# Mutational analysis of a minibinder against CoA pyrophosphatase

The target is CoA pyrophosphatase from an Acidobacteriota bacterium.

Target sequence: MQMREHIHRTLSNLEPRTLTQGFTRQAAVLIPVFEWKRGYHFLLTRRTDEVETHKGQISFPGGMQEEGEDLVRTALRETYEEVGIAEDRVEILGRFHDYVSITECRVTPFAAFLHAPFSLRPQEREVAEILRVPFETFLDPERLRTGRMTWAQRSVKVYYYSFGAHEIWGLTARIIKEFIDTLKLRSPQPGTP

Starting binder sequence: SRYEELGERLNALIREYNRILREGSEEERRRYLRFLEAETREIIAELGELQGMADKVLMAVYAGLKPNVKLEKNAVVITANGQTFKFTFDPQ

Nothing here has been measured experimentally; all structures and effects on binding are computational predictions.

## Trial 1: P91N

The P91N variant is predicted to bind more weakly than the starting design, which serves as the initial template. Binder Pro91 lies in the C-terminal loop and makes no steady contact with the target. With asparagine there, the complex cannot be modelled reliably. Contacts do not explain the loss, although proline may help by restraining the loop.

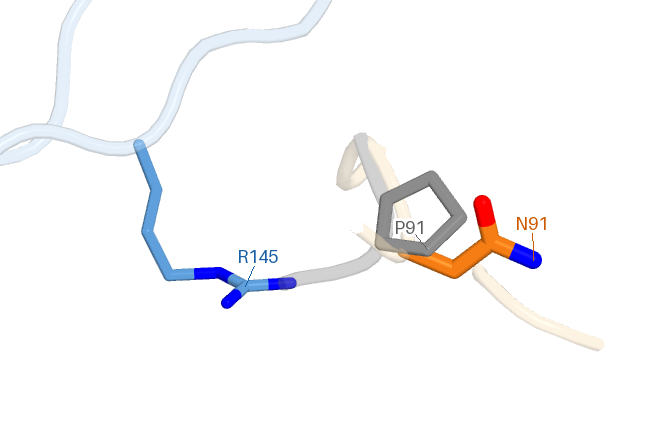
P91N near target Arg145, with the old side chain in gray, the new one in orange and the target's residues in blue. In every panel, a dashed line is a polar contact in that particular model; only those that persist from model to model count as bonds in the text.

## Trial 2: K56L

With K56L, the binder is predicted to hold the target more tightly. Lys56, in helix 3 of the binder, packs against target Trp169, and leucine keeps that contact. A compact, uncharged side chain probably suits the indole surface better than a flexible one whose charge needs solvation. K56L enters the template.

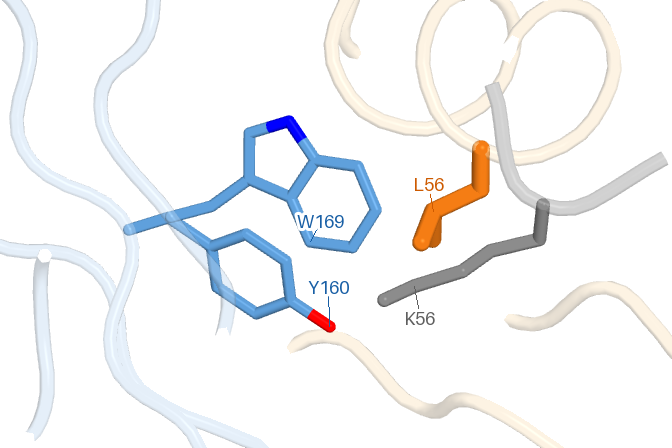
K56L with target Tyr160 and Trp169.

## Trial 3: L56F

L56F sharply lowers the predicted affinity. Binder Leu56 rests against target Trp169, whereas the phenylalanine variant has no dependable placement on the target. Hydrophobicity alone therefore seems insufficient, and the rigid ring may be too bulky for this site. The template retains Leu56.

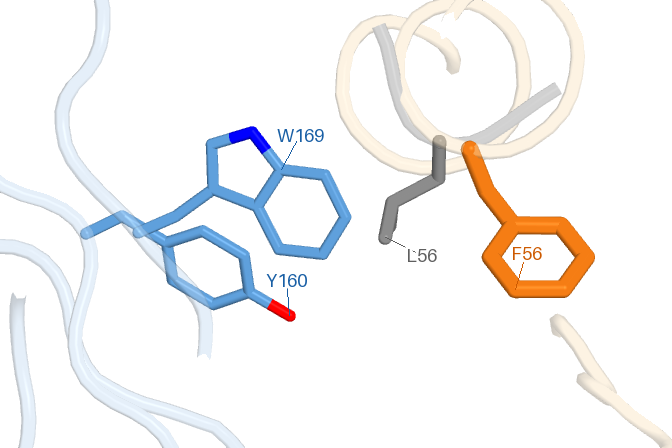
L56F superimposed on the template's pose, with target Tyr160 and Trp169.

## Trial 4: E49P/F87A

Compared with the template, E49P/F87A is computed to bind worse. Binder Glu49, in a loop, has no stable target partner, and proline only grazes target Arg145 and Glu167. In strand 3 of the binder, Phe87 packs against target Met149, while alanine scarcely reaches that residue or Arg148. Binder Met59 gains contact with target Ile102. This trial alone cannot assign the loss to either mutation, and the pair is not kept.

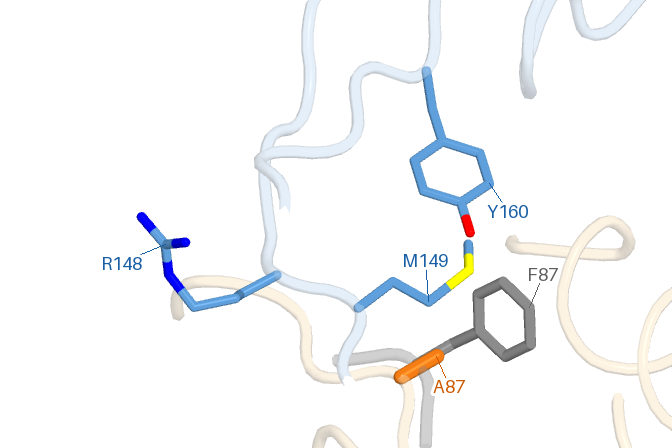
F87A with target Arg148, Met149 and Tyr160.

## Trial 5: F89L

When F89L is made, predicted affinity climbs. At this position in binder strand 3, phenylalanine packs against target Tyr160, and leucine lies against target Arg145 instead. Elsewhere, the backbone of binder Gln51 gains a hydrogen bond to target Glu167, and binder Phe87 reaches target Val158. The smaller hydrophobic side chain may let neighboring segments settle more closely. F89L is carried forward.

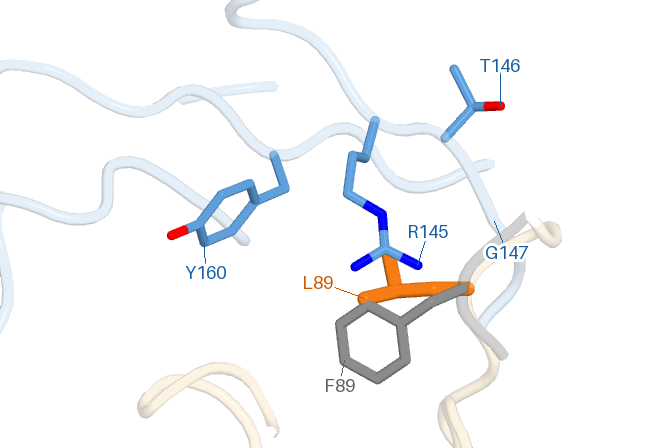
F89L with target Arg145, Thr146, Gly147 and Tyr160.

## Trial 6: Q51Y/D90Y

For Q51Y/D90Y, modelled binding is far weaker than that of the template. Binder Gln51, in helix 3, hydrogen-bonds through its backbone to target Glu167. Binder Asp90, in the loop after strand 3, packs against target Thr146 and bonds to it through both backbone and side chain. The double tyrosine variant yields no trustworthy complex. Either ring might crowd these polar contacts, but their effects are not separated. The template is unchanged.

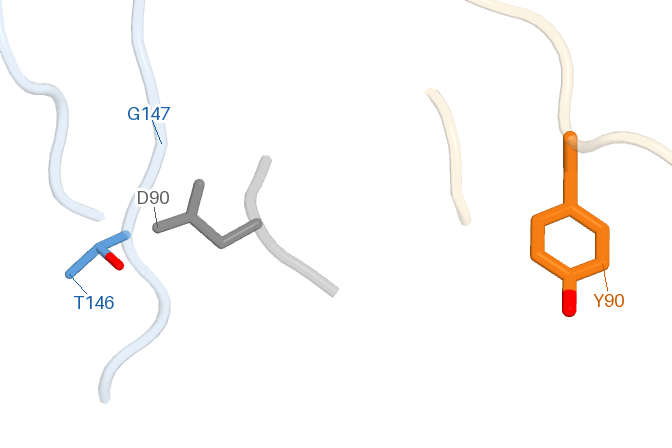
D90Y overlaid on the template's pose, with target Thr146 and Gly147.

## Trial 7: F87A

F87A alone leaves the predicted affinity about the same. Binder Phe87 packs against target Met149 and Val158, whereas alanine only brushes target Arg148 and Met149. The ring thus appears dispensable despite its contacts. This suggests that E49P contributes to the loss in trial 4, although the templates differ. The template stays as it is.

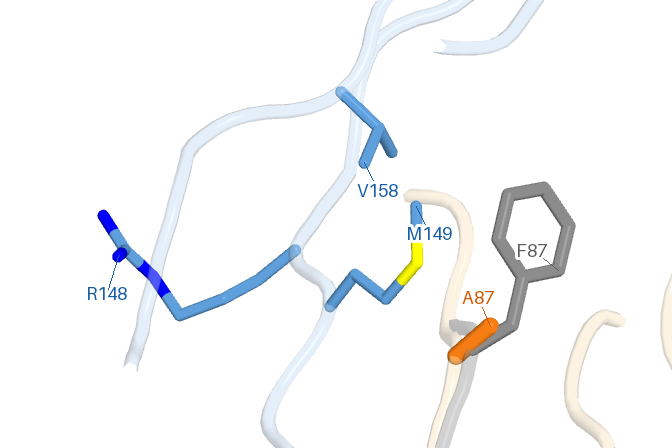
F87A with target Arg148, Met149 and Val158.

## Trial 8: L50P/F85L

With L50P/F85L, the binder is expected to bind more tightly. In the binder loop before helix 3, Leu50 contacts target Tyr160 and Glu167, and proline retains only Tyr160. In binder strand 3, Phe85 packs against target Trp151, while leucine also reaches target Ile102 and Met149. Binder Phe87 gains contact with target Tyr160, and binder Asp90 loses a backbone hydrogen bond to target Arg145.

Leucine may fit the hydrophobic patch better, and proline may stiffen the loop, but neither is tested alone. Both enter the template.

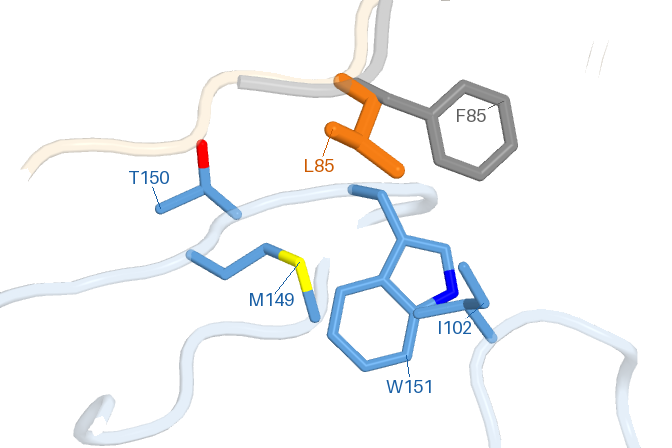
F85L with target Ile102, Met149, Thr150 and Trp151.

## Trial 9: K86L/D90G

Against the template, the predicted binding of K86L/D90G is worse. In binder strand 3, Leu86 preserves the backbone pairing that lysine makes with target Thr150. Binder Gly90 keeps the backbone pairing with target Thr146 and adds a backbone bond to target Arg145, but lacks aspartate's side-chain hydrogen bond and packing against Thr146. That loss, or glycine's flexibility, could explain the result, though K86L may also contribute. Neither mutation is kept.

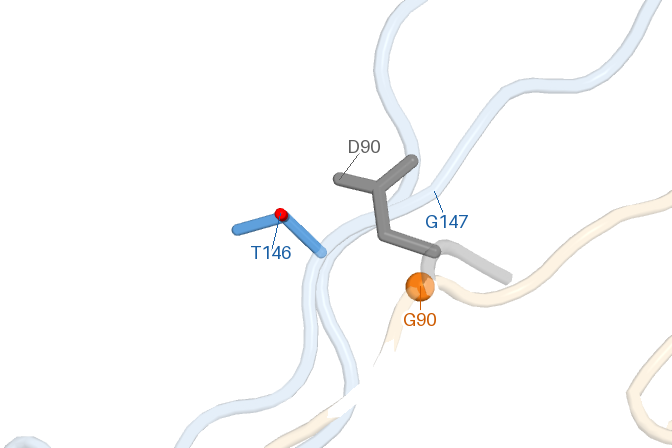
D90G with target Thr146 and Gly147.

## Trial 10: D55S/F87A

When D55S/F87A is introduced, computed affinity rises. In binder helix 3, Asp55 packs against target Gln57 and Trp169 and hydrogen-bonds to the latter; serine keeps only the Trp169 packing. Binder Ala87 gives up the ring's packing against target Met149, Val158 and Tyr160, leaving marginal contacts.

The surrounding interface also shifts. Binder Gly48 gains a backbone hydrogen bond to target Arg145, binder Pro50 packs against the same arginine, and binder Met53 meets target Tyr160. Binder Gly52 loses its backbone bond to Tyr160, while binder Asn74 and Leu89 lose their contacts with Arg145. Since F87A alone is neutral on an earlier template, the gain may come from D55S or from the combination. Both mutations are carried forward.

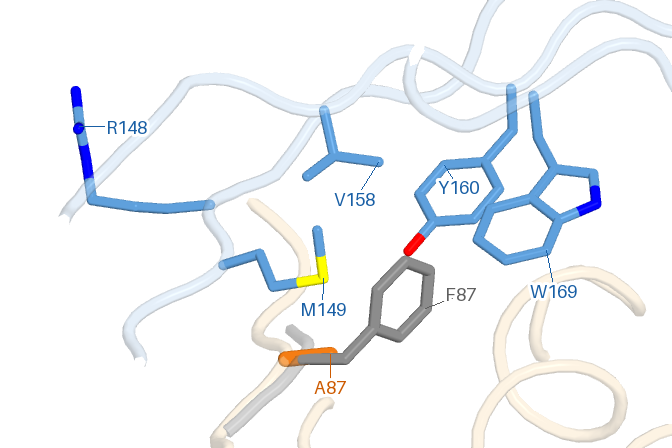
F87A with target Arg148, Met149, Val158, Tyr160 and Trp169.

## Trial 11: M59H/K86E

The M59H/K86E variant shows much weaker predicted binding than the template. Binder Met59, in helix 3, spans target Ile102 and Trp169, whereas histidine contacts only Trp169. Binder Glu86 retains the backbone pairing with target Thr150. Despite some new packing elsewhere, the salt bridge from binder Glu37 to target Lys55 disappears, as do the recently gained contacts of binder Gly48 and Met53. Polar histidine may suit the hydrophobic patch poorly, but the charge reversal at position 86 could also matter. The pair is discarded.

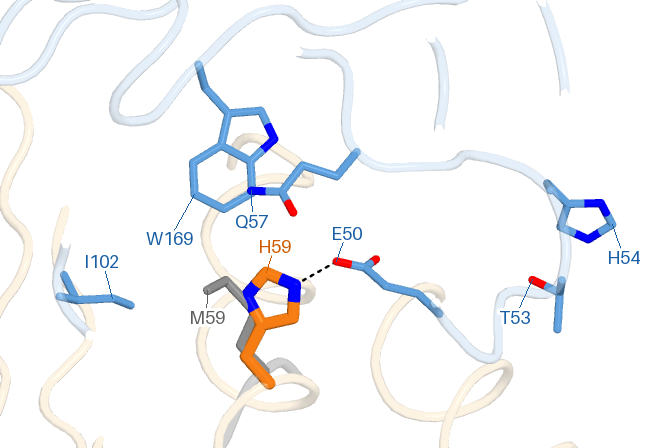
M59H with target Glu50, Thr53, His54, Gln57, Ile102 and Trp169.

## Trial 12: E37K/L56P

With E37K/L56P, the binder is predicted to hold the target more loosely. Binder Glu37, in helix 2, forms a salt bridge with target Lys55, while the like-charged lysine makes only glancing contact with target Asp49 and Lys55. Binder Leu56 packs against target Met149 and Trp169, and proline keeps only Met149.

Among other shifts, binder Met59 also leaves Trp169, and binder Arg41 gains a hydrogen bond to the backbone of target Lys55. Both the broken charge pair and distortion of helix 3 by proline are plausible causes. The template is unchanged.

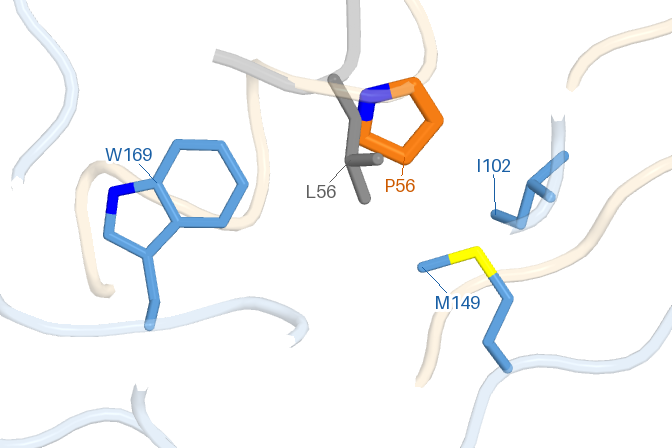
L56P with target Ile102, Met149 and Trp169.

## Trial 13: Q51R/L89N

Q51R/L89N lowers the modelled affinity. Binder Arg51 keeps glutamine's backbone bond to target Glu167 and adds a hydrogen bond to the backbone of target Ala165. Binder Leu89 packs against target Tyr160 in this template, but asparagine only skims that residue and the target's Arg145 to Gly147 stretch. Binder Met53 also loses Tyr160, and binder Tyr62 loses target Glu52. Reduced hydrophobic packing may outweigh the added hydrogen bond, although the mutations are not separated. Neither is retained.

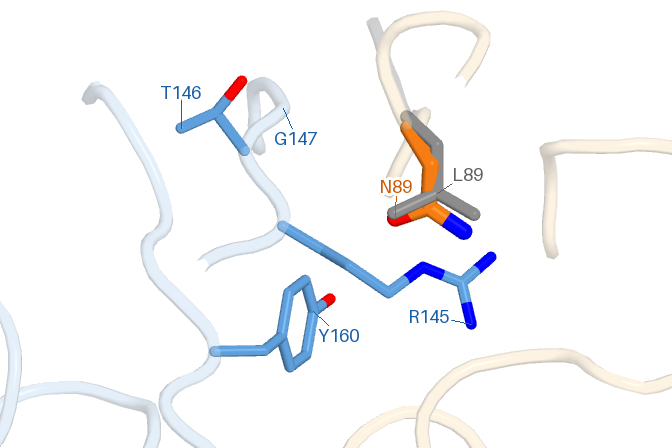
L89N with target Arg145, Thr146, Gly147 and Tyr160.

## Trial 14: L85V/D90K

Relative to the template, L85V/D90K is computed to bind far worse. Binder Leu85 contacts target Ile102, Met149 and Trp151, and binder Asp90 engages target Thr146. The variant cannot be placed with confidence, so its contacts are unknown. Valine may be too short to span the patch, and lysine is unlikely to reproduce aspartate's hydrogen bond. The template keeps Leu85 and Asp90.

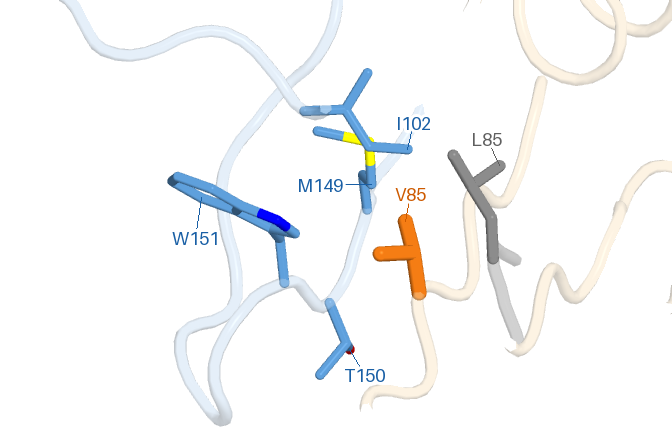
L85V with target Ile102, Met149, Thr150 and Trp151.

## Trial 15: M59D/D90E

When M59D/D90E is made, predicted affinity falls steeply. Binder Asp59 loses methionine's packing against target Ile102 and Trp169 and hardly reaches target His54 and Gln57. Binder Glu90 preserves aspartate's interactions with target Thr146 and adds a backbone bond to target Arg145. Binder Leu89 gains contact with Arg145, while binder Gly48, Pro50 and Met53 lose the contacts acquired in trial 10. Placing a charge beside the hydrophobic patch is the likelier cause, although M59D is not tested alone. The pair is not kept.

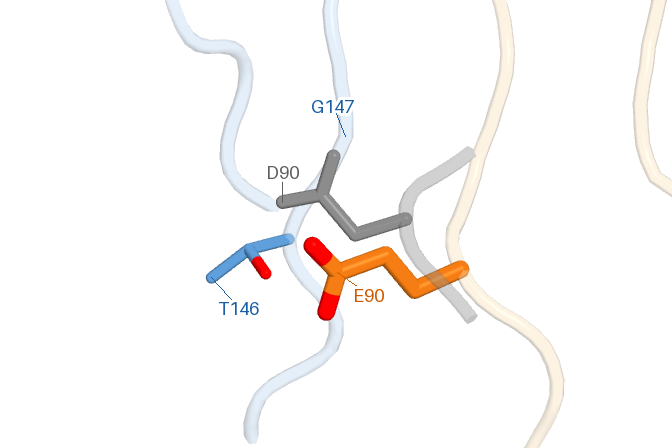
D90E with target Thr146 and Gly147.

## Final design

The best design is the template established in trial 10, carrying L50P/D55S/K56L/F85L/F87A/F89L. It is predicted to bind far better than the starting design, and its interface is modelled with confidence.

Final binder sequence: SRYEELGERLNALIREYNRILREGSEEERRRYLRFLEAETREIIAELGEPQGMASLVLMAVYAGLKPNVKLEKNAVVITANGQTLKATLDPQ

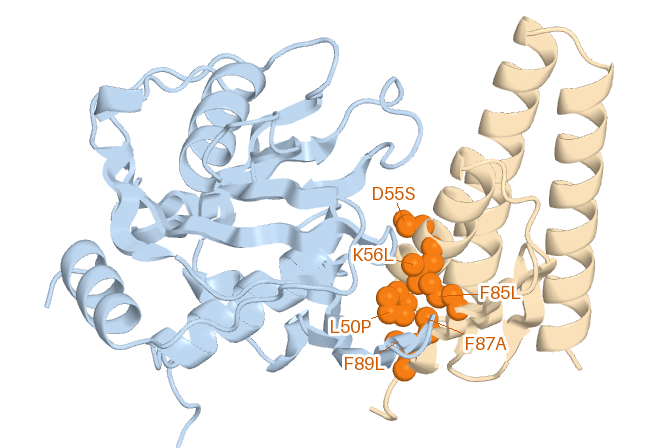
The final complex, with the target in pale blue, the binder in pale orange and side chains that differ from the start as orange spheres.

## What the target favors in a binder

The predictions favor medium-sized, nonaromatic hydrophobic side chains against the target's nonpolar surface. In binder helix 3, Leu56 and Met59 cover target Trp169 and reach Met149 and Ile102, respectively. In binder strand 3, Leu85 spans target Ile102, Met149 and Trp151, while Leu89 meets target Tyr160. Leucine outperforms phenylalanine in single mutations at positions 56 and 89, and as part of a pair at 85. Small residues suffice at binder positions 55 and 87, and proline is accommodated at loop position 50.

Polar contacts frame this packing. Binder Lys86, Thr88 and Asp90 pair backbone to backbone with target Thr150, Arg148 and Thr146, and the backbones of binder Gln51 and Gly52 bond to target Glu167. The favored design also keeps acidic side chains at binder positions 37 and 90, facing target Lys55 and Thr146. Every variant replacing Asp90 fares worse, though each carries a second mutation.

The predictions argue against lysine or phenylalanine at binder position 56 and against exchanging Pro91 for asparagine. With less certainty, because the evidence comes from paired mutations, they also disfavor polar or charged residues at 59 and 89, valine at 85, lysine at 37, and proline at 49 or 56.